# Refining a minibinder against a fungal protein methyltransferase

The surface this binder covered is a broad patch of helices and strands, largely hydrophobic with polar and acidic groups along its margins. It belongs to protein-L-isoaspartate(D-aspartate) O-methyltransferase from Hypocreales, and the sequence used may represent one domain. The binder was a three-helix protein of 78 residues that made contact mainly through its second and third helices.

Target sequence: MAIENVISYLVPSETNPAPRVLDIGSGSGYLTHLLAELVGNRGLVVGLEHIAALQQLGESNMRKSSEGKQLVESGKVKFRLGDGRLGFEEPARNGEEEYGTAWDVIHVGACAKELHGRLIEQLKAPGCVFIPIEDYESGHLQSVWRITKDENGKITKKNICGVQYVKLTEAPIEQSG

Starting binder: MTFEELKEFMKDLIEEMRKKGLSKEELVLAALIMQQYVNYFAANNDDSEEAEELREAADEFLKEVMEIFREQRKEEQQ

Computed backbone of the complex, before any changes:
Amino acid sequence: MAIENVISYLVPSETNPAPRVLDIGSGSGYLTHLLAELVGNRGLVVGLEHIAALQQLGESNMRKSSEGKQLVESGKVKFRLGDGRLGFEEPARNGEEEYGTAWDVIHVGACAKELHGRLIEQLKAPGCVFIPIEDYESGHLQSVWRITKDENGKITKKNICGVQYVKLTEAPIEQSG
Amino acid sequence: MTFEELKEFMKDLIEEMRKKGLSKEELVLAALIMQQYVNYFAANNDDSEEAEELREAADEFLKEVMEIFREQRKEEQQ
């Protein structure tokens, strides 16, 4: 129940056979690879970085295995350079053009000061954003939000990790034996 | 929280994930959130070597999540 919606946006279904995922702050590419395993053969994952060296690192790492190389060469995974605050416009894969470029899931891998409106604009209905936002009132740690756009375009926001992560980072330090 | 405490938390969390038998949904959420959390601590760490070690630890965490996910998928095919 608590995590019920993530898989429904990532995994192919009869009504959504080609999920599209934007992984902002893709870094070394390992999360991008995990997401690629979920979206199925027709899906698309775009790893987005703002620094060319990181964009190249993600692609280089994925190409180290024959499996990962095929993900890049087939066009299922793409590594792009751009400002993640603006989202990203990636064409549909060949044969999947009918519903354009909106994202089923946007993962923001780096803390943001606010929810950027371009991300909501590029989100499908239904669709989901996972974004960490600065939480000055909780001791300046980040809070992870799940932002959901429903079938009617209604936006809901749910804080899913702020207090829990603060407790983990502030857990009592036991004497080591 | 210190750098060493965060590394230890990631190790403990891996053990708990395997012990509890998390659902696919829980595994994916753990991966998404851990990456965000580690990126936050690495970006706010004055020591670039420690920041790199945190990112490497996150990569190992994600590899473990992927391994668990693949094991679950393999069991579903039986």
């Amino acid at each position: 129940m608590a995590i019920e919606n993530v898989i429904s946006y990532l995994v192919p279904s009869e009504t959504n056979p080609a999920p599209r995922v934007l992984d902002i702050g893709s870094g070394s590419g390992y999360l991008t690879h995990l997401l690629a395993e979920l979206v199925g053969n027709r899906g698309l994952v775009v790893g987005l970085e703002h620094i060319a060296a990181l964009q190249q690192l993600g692609e280089s790492n994925m190409r180290k295995s024959s499996e990962g190389k095929q993900l890049v060469e087939s066009g299922k995974v793409k590594f792009r350079l751009g400002d993640g605050r603006l989202g990203f416009e990636e064409p549909a894969r060949n044969g999947e053009e009918e519903y354009g470029t909106a994202w089923d899931v946007i993962h923001v891998g780096a803390c943001a000061k606010e929810l950027h409106g371009r991300l909501i604009e590029q989100l499908k209905a239904p669709g989901c954003v996972f974004i960490p936002i600065e939480d000055y009132e909780s001791g300046h740690l980040q809070s992870v939000w799940r932002i959901t756009k429903d079938e009617n375009g209604k936006i809901t926001k749910k804080n899913i990790c702020g207090v829990q992560y603060v407790k983990l980072t502030e857990a009592p330090i036991e004497q080591s034996g | 929280m210190t750098f060493e405490e965060l590394k230890e938390f990631m190790k403990d969390l891996i053990e708990e994930m395997r012990k509890k038998g998390l659902s696919k949904e829980e595994l994916v959420l753990a991966a998404l959130i851990m990456q965000q959390y580690v990126n936050y601590f690495a970006a706010n760490n004055d020591d670039s070597e420690e920041a790199e070690e945190l990112r490497e630890a996150a990569d190992e965490f994600l590899k473990e999540v992927m391994e668990i996910f693949r094991e679950q998928r393999k069991e579903e095919q039986q």

All structures and binding changes described here are a computer model's predictions, not experimental observations. Each variant was built on the best design so far, called the baseline, and compared with it. Mutations are always in the binder.

## Variant 1: E25→W + D59→Q + R73→F

In helix 2, E25 lay against target I3 and I7. In helix 3, D59 hydrogen-bonded to target S28 and touched Y30, while R73 formed a salt bridge with target E37.

The predicted effect was strongly negative, and the model could not place the binder reliably. Added bulk or the loss of polar partners could be responsible.

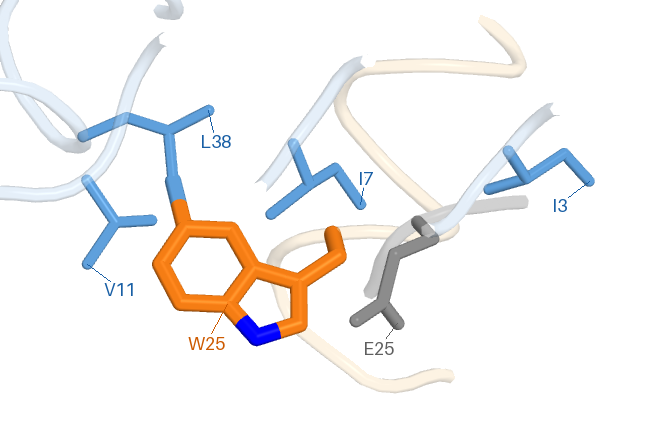
E25→W near target I3, I7, V11 and L38, with the old side chain gray, the new one orange and target residues blue. Dashes in these pictures mark polar contacts in a single prediction; only those that persist from model to model count as bonds in the text.

## Variant 2: E26→D + Q35→M + L62→E

Binder E26 touched target I3, Q35 met target L31, and L62 rested on target Y30 and L31.

This combination had a large negative predicted effect. D26 hardly reached target I3, while M35 and E62 kept their predecessors' neighbors. Pressing a carboxylate into the nonpolar site that L62 had filled was a plausible cost.

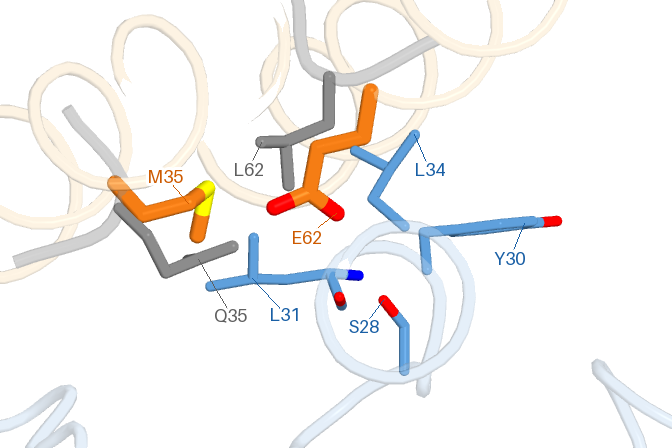
L62→E and Q35→M beside target S28, Y30, L31 and L34.

## Variant 3: Q35→D + Q36→I + Y40→H

All three sites lay in helix 2. Q35 touched target L31. Q36 hydrogen-bonded to target H107 and the V108 backbone and contacted P132 and V144, while Y40 met target C111, L141 and Q142.

The predicted effect was positive, making this the baseline. The binder shifted: D35 stayed by target L31, I36 sat against target H107 and V144, and H40 hydrogen-bonded to target Q142. Isoleucine may suit this partly nonpolar strand surface, though no mutation was tested alone.

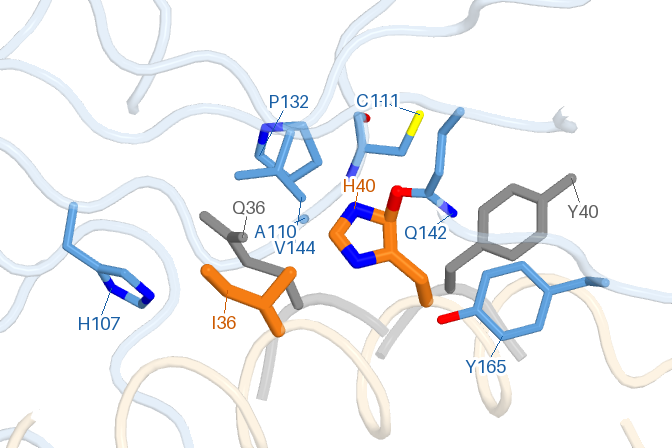
Q36→I and Y40→H among target H107, C111, P132, Q142 and V144.

## Variant 4: L29→E + N44→H

In helix 2, L29 contacted target I3 and E4, while N44 only grazed target Q142, Y165 and V166.

Here the predicted effect was negative. E29 formed a salt bridge with target R146 and H44 reached target Y165, but the binder moved, separating its V28 from target L34 and its I33 from target I3. The new ion pair perhaps failed to repay the lost hydrophobic contact.

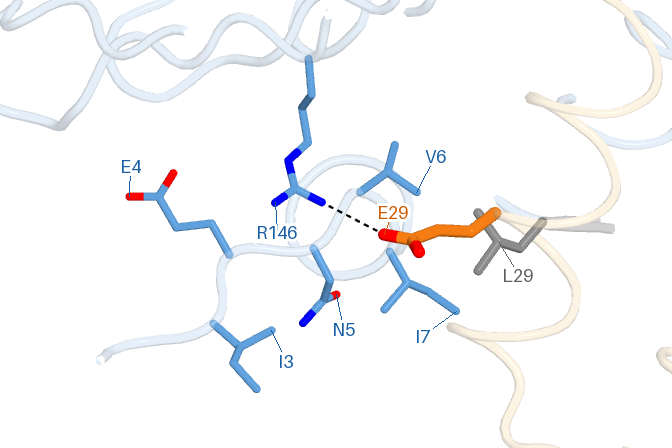
L29→E with target residues I3 to I7 and R146.

## Variant 5: L29→I + D35→Y + F69→Y

Binder L29 lay by target I3 and E4, D35 by target L31, and F69, in helix 3, by target E37.

The predicted effect was sharply negative, with no trustworthy arrangement of the complex. Tyrosine may have been too large at position 35, but there were no contacts to check this against.

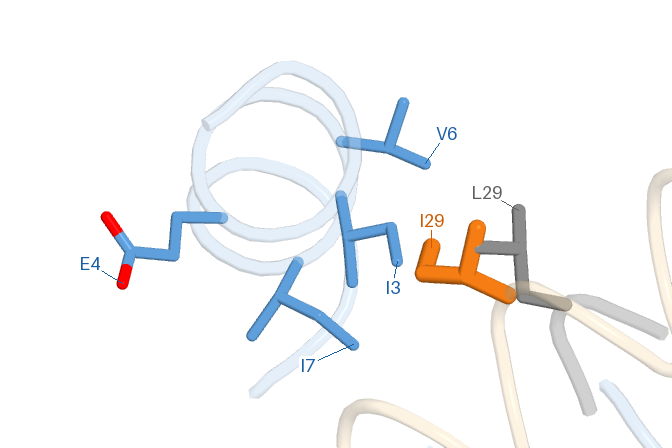
L29→I near target I3, E4, V6 and I7.

## Variant 6: I36→Y + D59→F + R70→Q

I36 touched target H107 and V144, D59 hydrogen-bonded to target S28, and R70 formed a salt bridge with target E67.

A large negative effect was predicted. In a shifted complex, Y36 met target P132 and hydrogen-bonded to Q142. F59 touched target Y30 without bonding to S28, and Q70 merely brushed target E37. Giving up the polar links of helix 3 probably contributed.

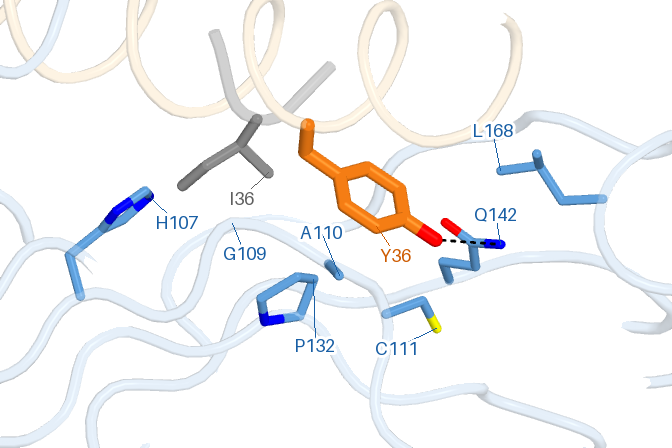
I36→Y amid target H107, G109, P132 and Q142.

## Variant 7: E25→S + A58→R + M66→I

E25 touched target I7. In helix 3, A58 had no lasting contact and M66 lay on target H33 and L34.

The predicted effect proved positive, and all three mutations entered the baseline. S25 met target I3, R58 skimmed target S28, and I66 added target E37 to methionine's contacts. The binder also resettled, bringing its V28, I33 and I36 against target V6, C161 and P132, respectively. More compact side chains at 25 and 66 may have allowed this fit.

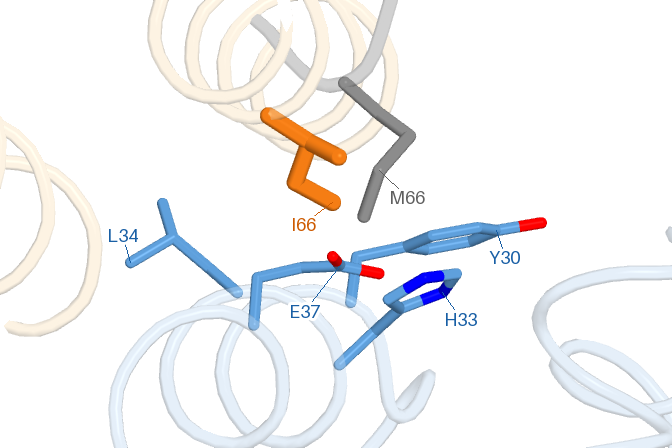
M66→I facing target Y30, H33, L34 and E37.

## Variant 8: F3→W + I33→V + R58→M

F3, in helix 1, made no regular target contact. I33 lay against target V144 and C161, and R58 grazed target S28.

The predicted effect was neutral, so the baseline stood. W3 and M58 stayed clear of the target, and V33 only brushed target I160 and C161. Arginine at 58 therefore seemed dispensable.

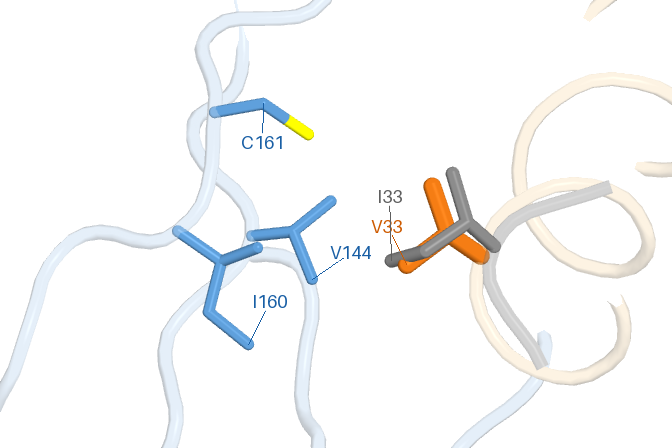
I33→V beside target V144, I160 and C161.

## Variant 9: M1→S + E50→K + K63→Q

M1, at the binder's N terminus, touched target V166. In helix 3, E50 had no stable partner and K63 leaned on target Y30.

These mutations had a positive predicted effect and were carried forward. Neither S1 nor K50 engaged the target, Q63 kept target Y30, and binder H40 lost target L141. The contacts did not explain the gain.

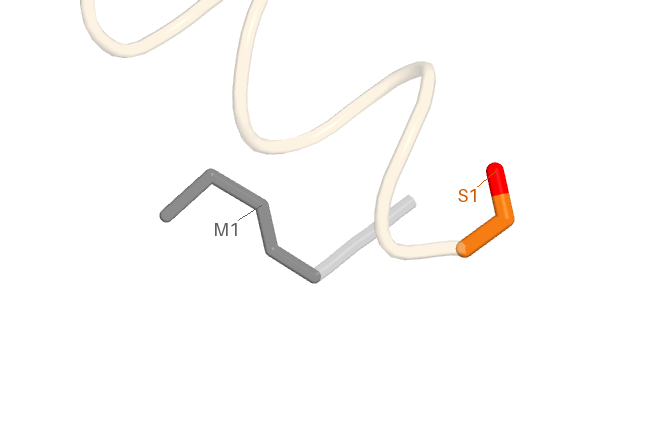
M1→S, with the old binder overlaid on the new pose and no target residue close enough to draw.

## Variant 10: N45→H + D59→V + R73→K

N45 sat in a loop without a regular partner. D59 hydrogen-bonded to target S28, while R73 held target E37 through a salt bridge and a backbone hydrogen bond.

The predicted effect was heavily negative. H45 reached target L168, but K73 scarcely met target E37, and V59 retained only target Y30. Valine's side chain cannot hydrogen-bond, so losing the link to S28 was again a suspect.

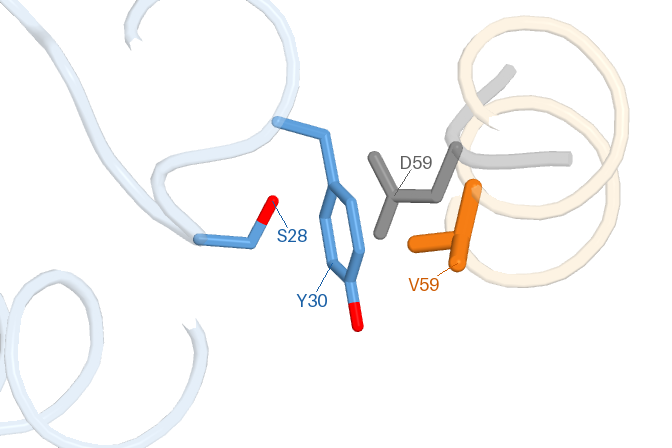
D59→V next to target S28 and Y30.

## Variant 11: K24→L + F41→K

Toward opposite ends of helix 2, K24 touched target I7 and F41 covered target V163 and L168.

The pair's predicted effect was negative. Although L24 reached both I7 and L38 on the target, K41 found no partner, and binder Y37 lost its hydrogen bond to the target G162 backbone. A charged lysine was probably a poor replacement for a ring on this hydrophobic patch.

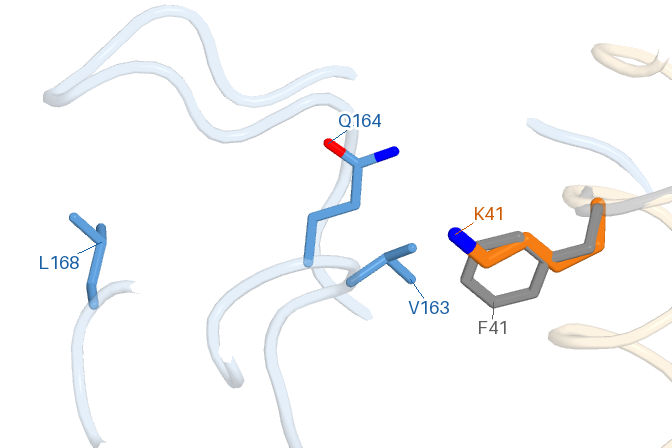
F41→K near target V163, Q164 and L168.

## Variant 12: A43→K + I66→F + R70→S

A43 had no consistent contact, whereas I66 sat against target H33, L34 and E37. R70 hydrogen-bonded to target H33, formed a salt bridge with E37 and touched E67.

The model predicted a strongly negative effect and gave no dependable complex. Phenylalanine might have crowded the target helix, and serine could not have supplied arginine's reach or charge.

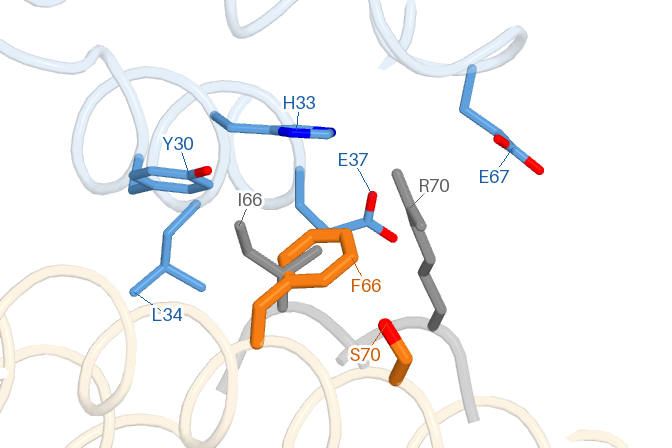
I66→F and R70→S opposite target Y30, H33, L34, E37 and E67.

## Variant 13: S25→F + F41→K + D59→L

S25 hydrogen-bonded to target N5, F41 lay over target V163 and L168, and D59 bonded to target S28.

The predicted effect was negative by a wide margin, with the binder's placement left uncertain. Each mutation removed the chemistry behind an existing contact, so no single cause stood out.

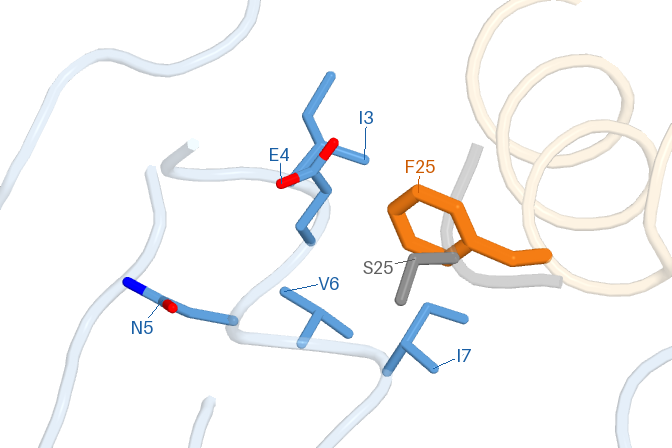
S25→F alongside target I3, E4, N5, V6 and I7.

## Variant 14: A31→Y + A43→Q + V65→A

A31 in helix 2 and V65 in helix 3 both touched target L34, while A43 had no fixed partner.

Once more the predicted effect was strongly negative, and no reliable binding mode emerged. Greatly enlarging one neighbor of target L34 while shrinking another may have spoiled the fit around it.

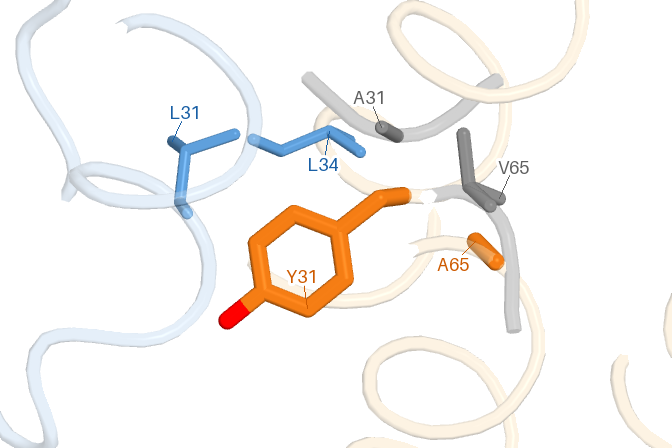
A31→Y and V65→A around target L31 and L34.

## Variant 15: I36→A + L62→V + R73→K

I36 contacted target H107, G109, P132 and V144. L62 spanned target Y30 and L31, and R73 paired with target E37.

The predicted effect was negligible, leaving the baseline in place. A36 kept target P132 and made a backbone hydrogen bond to Q142, V62 kept target Y30, and K73 preserved the salt bridge. Smaller nonpolar residues seemed tolerable, perhaps helped by new contacts from binder V28 and L29 to target L38 and I160.

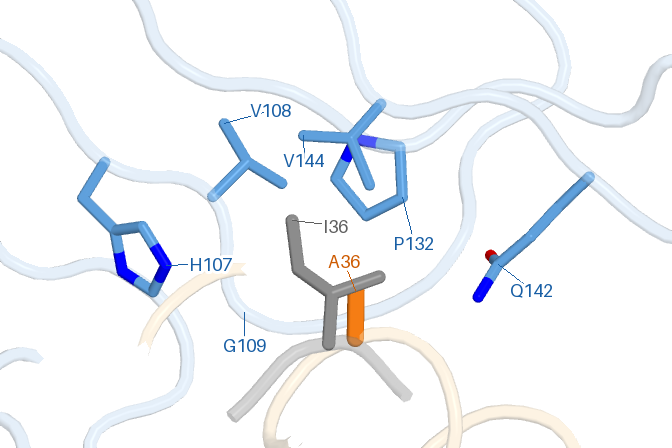
I36→A among target H107, G109, P132, Q142 and V144.

## Variant 16: N45→S + F69→Y + R70→Y

N45 lacked a regular contact, F69 rested on target L34 and L38, and R70 engaged target H33, E37 and E67.

A negative effect was predicted. The binder shifted and S45 remained unengaged. Both tyrosines hydrogen-bonded to target E37, and Y70 also to H33, but Y69 left the target leucines. Neutral hydrogen bonds apparently did not make up for the lost salt bridge and hydrophobic packing.

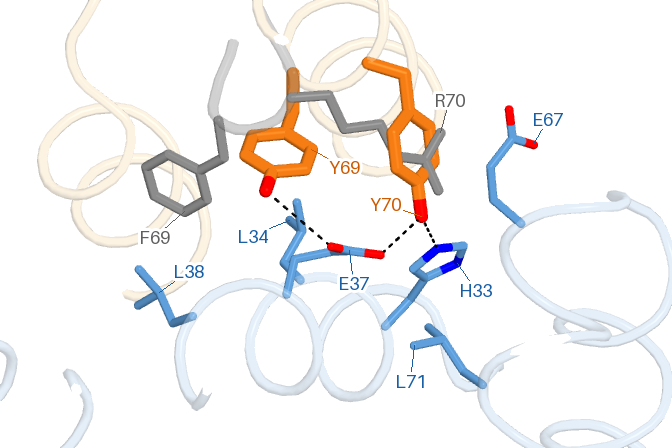
R70→Y and F69→Y near target H33, L34, E37, L38 and E67.

## Variant 17: D35→N + Q63→R + I66→V

D35 touched target L31 and H107, Q63 met target Y30, and I66 lay across target H33, L34 and E37.

The predicted effect was essentially nil, and the baseline was retained. N35 gained a hydrogen bond to target H107, while R63 largely left target Y30 and V66 lost target H33. Small gains and losses may have canceled.

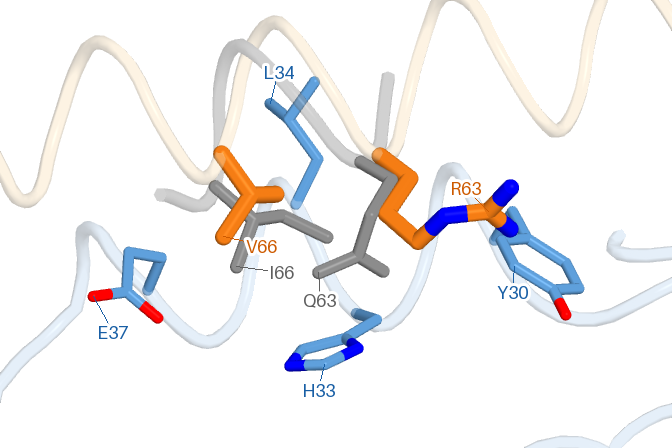
I66→V and Q63→R beside target Y30, H33, L34 and E37.

## Variant 18: G21→E + F69→L

G21 lay in a loop with no persistent target contact, and F69 sat on target L34 and L38.

The predicted effect was positive, giving a new baseline. E21 stayed off the target. L69 kept both target leucines and added E37, while binder V28 gained target L38. Leucine may fit this spot more closely than a ring, although a contribution from E21 could not be excluded.

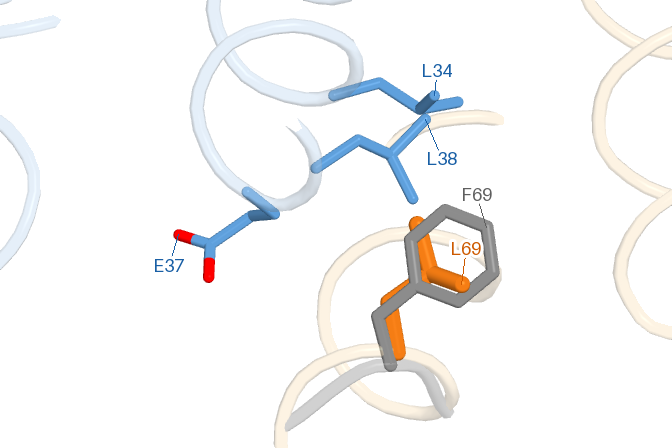
F69→L against target L34, E37 and L38.

## The final design

Variant 18 was the best overall, combining its own mutations with those of variants 3, 7 and 9. Its predicted effect relative to the start was strongly positive, and its interface was modelled with confidence.

Final binder: STFEELKEFMKDLIEEMRKKELSKSELVLAALIMDIYVNHFAANNDDSEKAEELREARDEFLQEVIEILREQRKEEQQ

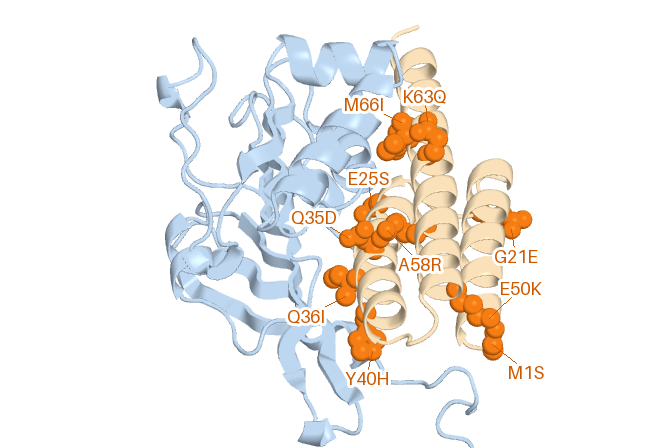
The final complex, with the target pale blue, the binder pale orange and side chains that differ from the start as orange spheres.

## What this target wants from a binder

Because mutations came in groups, these preferences are inferences. The predictions favor a hydrophobic center, with binder V28, L32, L62, V65, I66 and L69 covering target I7, Y30, L31, L34 and L38. Moderate aliphatic side chains suited 62, 66 and 69. Along the target's strands, they favor isoleucine at 36 (alanine was tolerated), H40 bonding to target Q142, N39 and Y37 bonding to the backbone of target G109 and G162, and F41 over target V163.

Around that center, the predictions favor aspartate at 59 for target S28, since every variant replacing it fared far worse. They also favor arginine at 70 and a positive charge at 73 for target E37, and a small polar residue, aspartate or asparagine, at 35.

They disfavor introducing charges at the hydrophobic positions 29, 41 and 62, or aromatic rings at 25, 31, 35, 36 and 66. Tyrosine at 69 also appeared only in variants with negative predicted effects.